Biochemist: What surface does this antibody Fv cover on its target, a bacterial cyclophilin-like domain-containing protein?

The target sequence is: MDIRFIFDDKTVSATLENNEITRDFIEQLPLTFALEDYAQTEKIAYLPRKLITTNAPKGSKGMRGDISYYAPWGNLVVFYKDFGFANGLIHLGEINEGLERFTRGGNLTVTIEVAE

The starting design is: VH: QVQLVQSGAEVKKPGASVKVSCKASGYTLKYVSISWVRQAPGQGIEWMGWIFPASGNTNYAQKVQGRVTMTTDRSTSTAYMDLRSLRSDDTAVYYCARWVPHRQKFLSPEERDVVWGQGTTVTVSS VL: DVVMTQSPLSLPVTLGQPASISCRSSQSLVDEGGNIYLNWFQQRPGQSPRRLIYKGSNRASGVPDRFSGSGSGTDFTLKISRVEAEDVGFYYCMQDMWLYYTFGGGTKVEIK

Backbone model:
């Protein structure tokens, strides 16, 4: 399943896994929010509705380029550096190209939508 | 230093509700949760739930699911625990605690500490 | 839900002697990345709890080095190498691996 991140100057494409959690995420799109930096490794934004995680793996490894959901906080995350394993971290997909757009400092206003 | 100050003791009748406040002061990390626990007289510690203030995300213990609501007011740095349909076995000291999630890195030992409120005694009697 | 079982329930000790408290979980508290989700708390009479150990073996800020935690998987131990009078109180293990948290039933430490 393909989605895109629309910034003011660039569109970045991504590919999601095809499972219950990613379909639940897709149902919330389009979304516009300010991605905020966390720990100089990732950009995050809180979803307006938490995802259904009952059948998800207990945790996953956050690797550069990954799109994940962190259940304890209820946020989407895009890793632009390797983070490592965390319980409650659920892999959704990955950025195809243009990951560097996420490394800029400060908040990044973005619209996320299903790609056609 | 981070401190958590809770509201004062409460005496309630069965069937009533109680709302305990927990105000944070001092330096506060952005990515923390507030857990609520209780301790009945002469008993151990029972976890009731947590709230992640930045998102409002919550999770409640099964035993109190349906009777508890946890909220925050970020403008006042205050967390609230509202327990409804009180019973005599809800008599306890209620504590809030600031929790630093496992995934947070690059914190000093003091920043990672669990910070507890002083406790709020809630007595439910007919 | 995960069950946390402590032993002993009561632990009378002699000042200056070692003490050991056991905690067993019904499920592993170690994730696939090797992270350990076991905590130890101390509660002195009339006080709020205080974390002693996090991540199985890390001492919290200001905790004396006579306190140590060990174990992995489902079996964990808190040791006090030389018990002092101020160590009297209740000790709880606690898991924070899941979206819900679980405390053990507690161990009362008292001086003989």
């Amino acid at each position: 399943m393909d989605i895109r991140f629309i910034f003011d100057d660039k569109t970045v494409s991504a590919t999601l896994e095809n499972n219950e959690i990613t379909r639940d995420f897709i149902e919330q799109l389009p979304l516009t929010f300010a991605l905020e930096d966390y720990a100089q490794t990732e950009k995050i934004a809180y979803l307006p509705r938490k995802l259904i995680t009952t059948n998800a793996p207990k945790g996953s490894k956050g690797m550069r380029g990954d799109i994940s959901y962190y259940a304890p906080w209820g946020n989407l995350v895009v890793f632009y550096k390797d983070f490592g394993f965390a319980n409650g971290l659920i892999h959704l997909g990955e950025i195809n190209e243009g990951l560097e757009r996420f490394t800029r400092g400060g908040n990044l206003t973005v619209t996320i939508e299903v790609a056609e | 230093q981070v401190q958590l100050v809770q509201s004062g003791a409460e005496v309630k009748k069965p069937g009533a509700s109680v709302k305990v406040s927990c105000k944070a002061s001092g330096y506060t990390l952005k990515y923390v949760s507030i857990s609520w626990v209780r301790q009945a007289p002469g008993q151990g510690i029972e976890w009731m739930g947590w709230i992640f203030p930045a998102s409002g995300n919550t999770n409640y213990a099964q035993k109190v699911q349906g009777r508890v609501t946890m909220t925050t007011d970020r403008s006042t740095s205050t967390a609230y625990m509202d327990l409804r349909s009180l019973r005599s076995d809800d008599t306890a000291v209620y504590y809030c605690a600031r929790w630093v999630p496992h995934r947070q890195k690059f914190l000093s030992p003091e920043e990672r500490d669990v910070v507890w409120g002083q406790g709020t005694t809630v007595t439910v009697s007919s | 839900d995960v069950v946390m079982t402590q032993s002993p329930l009561s632990l009378p000790v002699t000042l200056g002697q070692p003490a050991s408290i056991s905690c067993r979980s019904s499920q592993s508290l170690v994730d696939e990345g090797g992270n350990i989700y076991l905590n130890w708390f101390q509660q002195r009479p009339g006080q709020s709890p205080r974390r002693l150990i996090y991540k199985g073996s890390n001492r919290a800020s200001g905790v004396p080095d006579r306190f140590s935690g060990s174990g992995s998987g489902t079996d964990f131990t808190l040791k006090i190498s030389r018990v002092e009078a101020e160590d009297v109180g209740f000790y709880y293990c606690m898991q924070d691996m899941w979206l819900y948290y679980t405390f053990g039933g507690g161990t009362k430490v008292e001086i003989k």

Structural biologist: It covers a patch of strands and loops rich in aromatic residues. The heavy chain lies over Y38, Y46, Y70, W73 and F83 and forms salt bridges with E36 and E42, while the light chain reaches F85 and N87. All the structures and outcomes we discuss are computational predictions, with no assay behind them. Binder residues carry H: or L: for heavy or light chain, target residues have no prefix, and numbering is sequential along each chain.

Biochemist: What does Y to E at position L:37, in CDR-L1, do?

Structural biologist: Predicted affinity is about the same, so the starting design remains the incumbent. L:Y37 rests against N87, whereas the glutamate only grazes it. The hydrogen bond from L:N35 to the F85 backbone also goes, as does the packing of L:M97 against N87, apparently at little net cost.

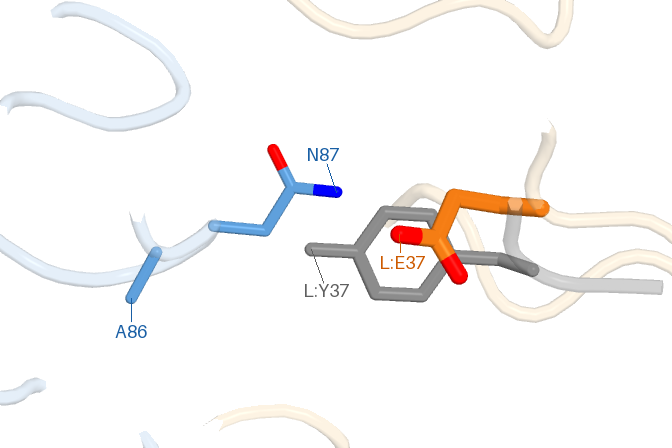
Y to E at position L:37 beside A86 and N87, with the old side chain gray, the new one orange and target residues blue. Each close-up shows one of several predicted models, with close polar atoms joined by dashes; the text goes by what most predictions agree on, which may be fewer bonds.

Biochemist: And G to R at position L:33, in the same loop?

Structural biologist: That variant ranks far lower. The glycine just brushes F85, and with arginine the complex cannot be modelled reliably. A long, charged side chain may be hard to accommodate here, but there are no trustworthy new contacts to confirm that.

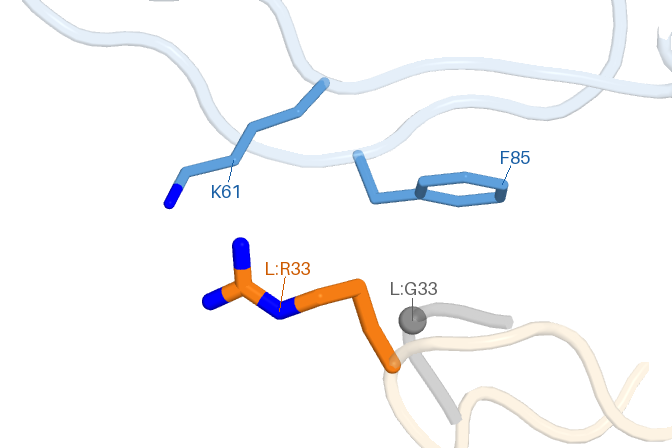
G to R at position L:33, with target K61 and F85.

Biochemist: How does F to V at position H:52, in CDR-H2, fare?

Structural biologist: It underperforms badly in silico. H:F52 lies against both Y46 and W73, while the valine variant has no dependable binding geometry. Valine is probably too short to span the two rings.

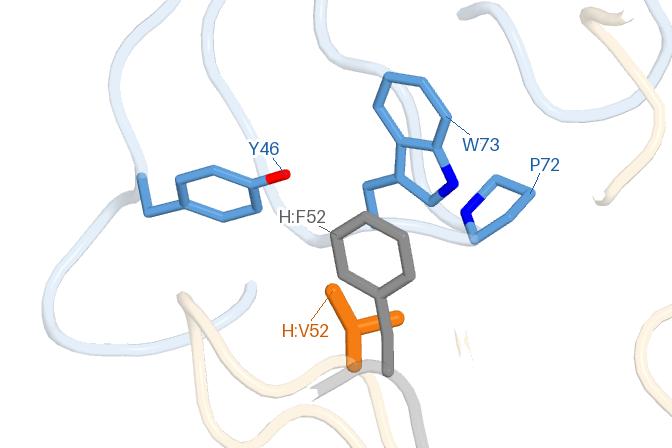
F to V at position H:52, with target Y46, P72 and W73.

Biochemist: What about A to P at position H:54, two residues along?

Structural biologist: Predicted affinity is higher, and this variant becomes the incumbent. Proline touches Y46 just as alanine does. Elsewhere, H:R103 gains contact with Y38, and L:N35 loses its hydrogen bond to the F85 backbone. Proline restricts backbone motion, so it may steady the loop in a shape that suits Y46.

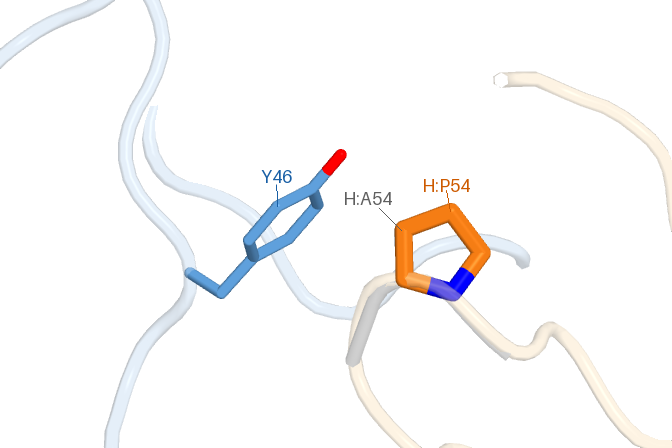
A to P at position H:54, with target Y46.

Biochemist: In CDR-H3, what comes of F to V at position H:106?

Structural biologist: The ranking is essentially unchanged, and the mutation is not kept. Neither side chain has a lasting contact with the target, which may explain the tolerance, although H:K105 does lose its hydrogen bond to the F83 backbone.

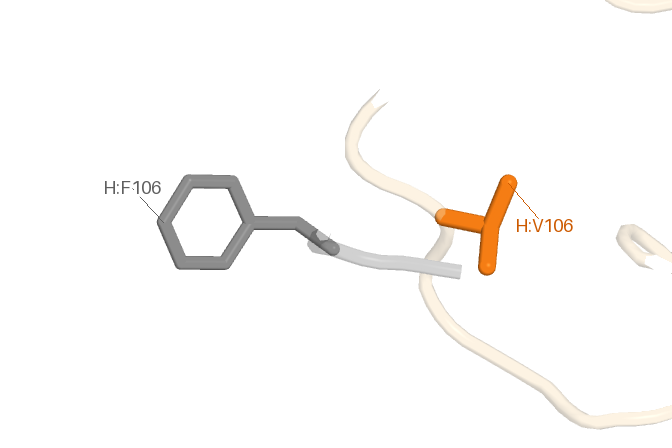
F to V at position H:106, with the old binder laid onto the new pose and no target residue close enough to draw.

Biochemist: And P to D at position H:101, also in CDR-H3?

Structural biologist: It outperforms the incumbent in silico and replaces it, carrying H:P54 along. The proline simply leans on W73, whereas aspartate sits against both Y70 and W73 and hydrogen-bonds to each. A tyrosine hydroxyl and a tryptophan ring NH can both donate to a carboxylate, which plausibly explains why an acid suits this aromatic spot.

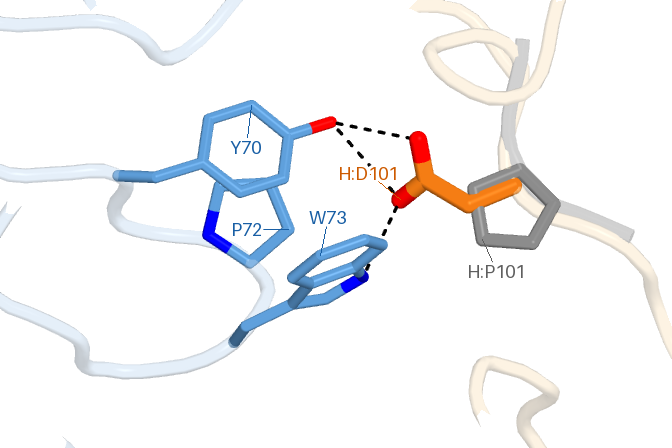
P to D at position H:101, with target Y70, P72 and W73.

Biochemist: What happens with S to T at position H:108?

Structural biologist: It ranks about level with the incumbent, which stays. Neither serine nor threonine at this CDR-H3 position engages the target consistently, so the extra methyl group presumably has nothing to act on.

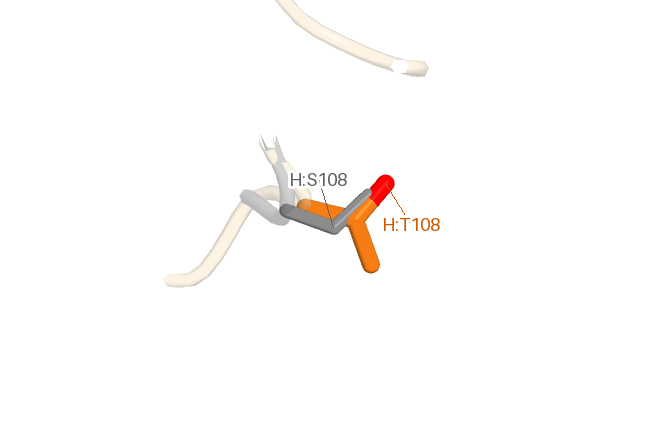
S to T at position H:108, with no target residue close enough to draw.

Biochemist: How about F to D at position H:52?

Structural biologist: Predicted affinity is far lower. The incumbent has a ring against Y46 and W73, while the aspartate variant yields no credible arrangement of the complex. My inference is that a short, charged group cannot replace that broad nonpolar surface, even though aspartate suits W73 from H:101.

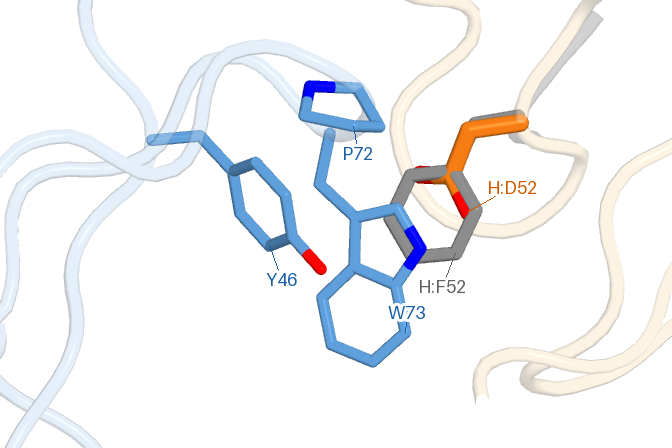
F to D at position H:52, with target Y46, P72 and W73.

Biochemist: Where does G to W at position L:33 rank?

Structural biologist: It ranks lower, so glycine stays. Tryptophan presses against K61 and F85, where glycine hardly reaches F85, so the contacts alone do not explain the drop. Taken with the arginine result, it suggests that this loop needs glycine's small size or backbone freedom.

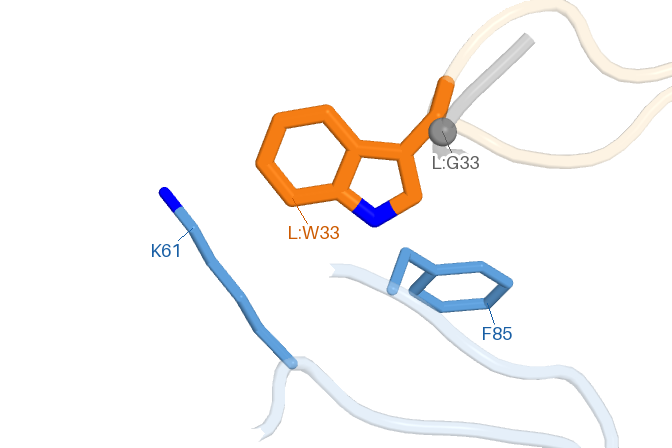
G to W at position L:33, with target K61 and F85.

Biochemist: What does F to W at position H:52 give?

Structural biologist: A variant that underperforms in silico. Tryptophan keeps the contacts with Y46 and W73 and adds a hydrogen bond to Y46. H:N57 also gains packing and a hydrogen bond with K50, and L:N35 regains its bond to the F85 backbone. However, H:Y31 loses W73, H:R103 loses Y38 and L:L99 loses A71. The larger ring may unsettle more packing than the new bonds repay.

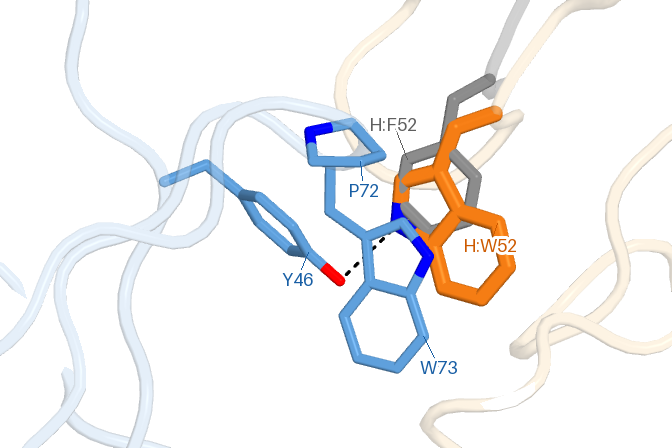
F to W at position H:52, with target Y46, P72 and W73.

Biochemist: And P to L at position H:54?

Structural biologist: This one ranks much lower. Proline sits against Y46, but the leucine variant's placement is too uncertain to read contacts from. Added bulk, the loss of proline's backbone restraint, or both could be responsible.

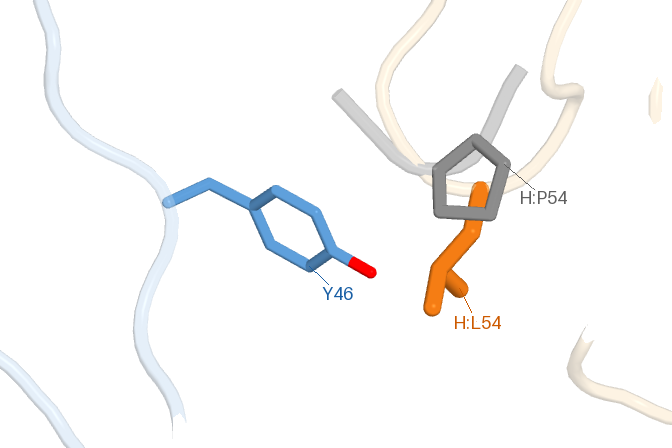
P to L at position H:54, with target Y46.

Biochemist: In CDR-L3, what is the effect of W to L at position L:98?

Structural biologist: The variant ranks higher and becomes the incumbent, retaining H:P54 and H:D101. Tryptophan, which lies against K58 in the starting design, only skims N87 by this stage, while leucine settles against N87. The smaller, branched side chain seems to fit this edge of the site more closely.

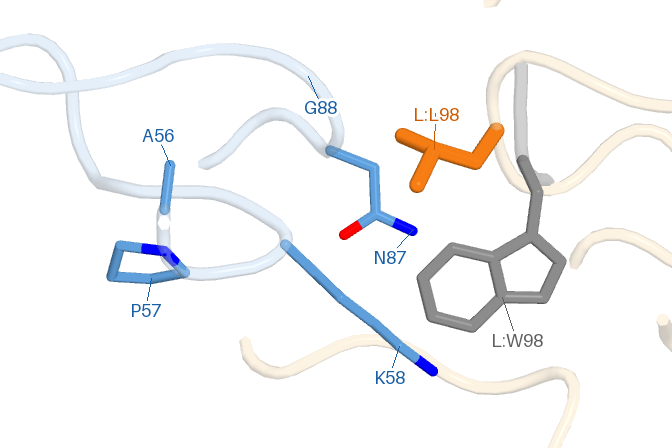
W to L at position L:98, with target residues including K58, N87 and G88.

Biochemist: On this new background, how does F to V at position H:52 do?

Structural biologist: Predicted affinity is again far lower. This time the contacts are readable: valine keeps W73 but loses Y46. H:D101 trades its hydrogen bond with W73 for one with Y38, and L:L99 loses A71. New contacts of H:R103 with A86 and H:Q104 with Y38 apparently fail to compensate, which supports the idea that H:52 needs to reach both rings.

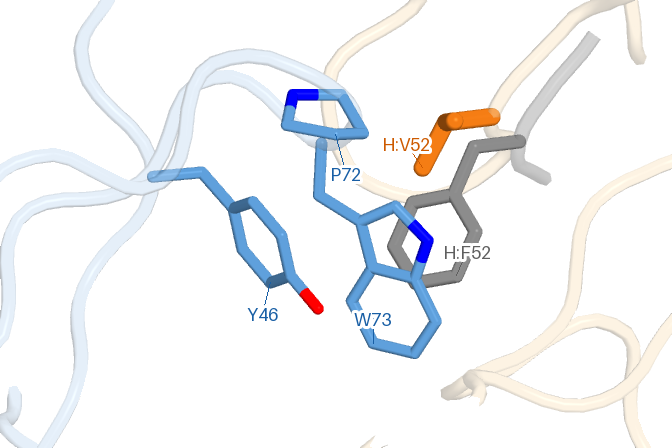
F to V at position H:52 on the updated background, with target Y46, P72 and W73.

Biochemist: What about N to D at position H:57, in CDR-H2?

Structural biologist: It underperforms in silico by a wide margin. Asparagine hydrogen-bonds to the backbone of A71 and P72 and touches W73; aspartate gives up all of that and rests against K50. The likely reason is that an amide can donate hydrogen bonds to backbone carbonyls, while a carboxylate cannot.

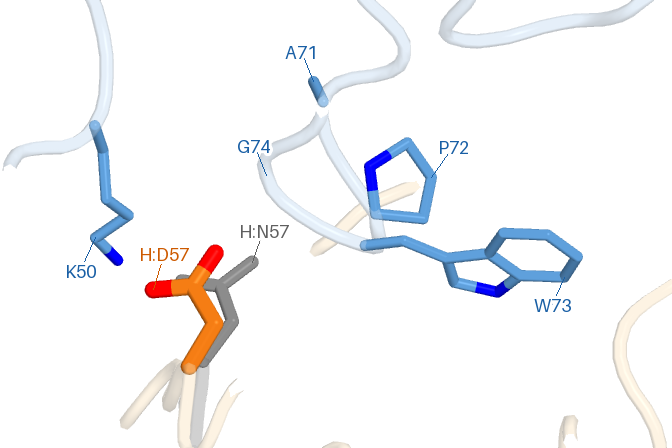
N to D at position H:57, with target residues including K50, A71, P72 and W73.

Biochemist: And P to I at position H:54?

Structural biologist: It ranks far lower, and proline stays. Isoleucine still contacts Y46, and H:R103 gains A86, so the contacts offer no clear explanation. Since alanine, leucine and isoleucine all trail proline, a compact residue that constrains the backbone is probably what matters.

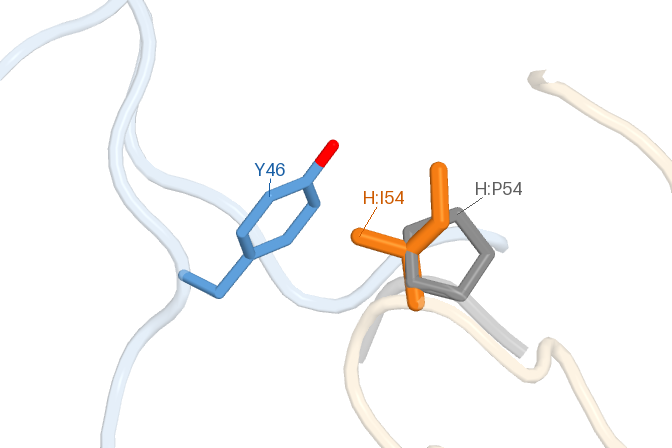
P to I at position H:54, with target Y46.

Biochemist: Which design is best overall?

Structural biologist: The one combining A to P at position H:54, P to D at position H:101 and W to L at position L:98. Its predicted affinity is far higher than the starting design's, and its interface is modelled with confidence.

Its sequence is: VH: QVQLVQSGAEVKKPGASVKVSCKASGYTLKYVSISWVRQAPGQGIEWMGWIFPPSGNTNYAQKVQGRVTMTTDRSTSTAYMDLRSLRSDDTAVYYCARWVDHRQKFLSPEERDVVWGQGTTVTVSS VL: DVVMTQSPLSLPVTLGQPASISCRSSQSLVDEGGNIYLNWFQQRPGQSPRRLIYKGSNRASGVPDRFSGSGSGTDFTLKISRVEAEDVGFYYCMQDMLLYYTFGGGTKVEIK

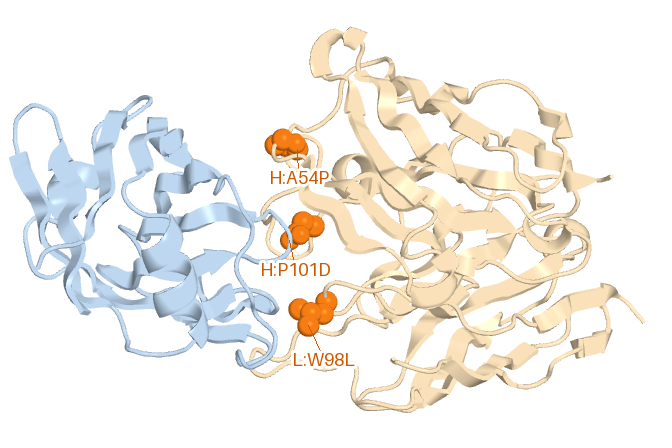
The whole final complex, with the target pale blue, the binder pale orange and the side chains that differ from the start as orange spheres.

Biochemist: So what does this target want from a binder?

Structural biologist: The predictions favor a close fit around W73 and Y46: phenylalanine at H:52 spanning both rings, compact proline at H:54, aspartate at H:101 accepting hydrogen bonds from Y70 and W73, and an amide at H:57 bonding to the A71 and P72 backbone. On the light chain, they favor leucine at L:98 against N87 and glycine at L:33. The salt bridges from H:K30 to E36 and H:R103 to E42 also appear in both the starting and final models, though no variant tests them.

The mutations at L:37, H:106 and H:108 make little difference. What the predictions advise against is shrinking, charging or enlarging H:52, bulky aliphatic residues at H:54, an acid at H:57 and large side chains at L:33, even when such a mutation adds contacts.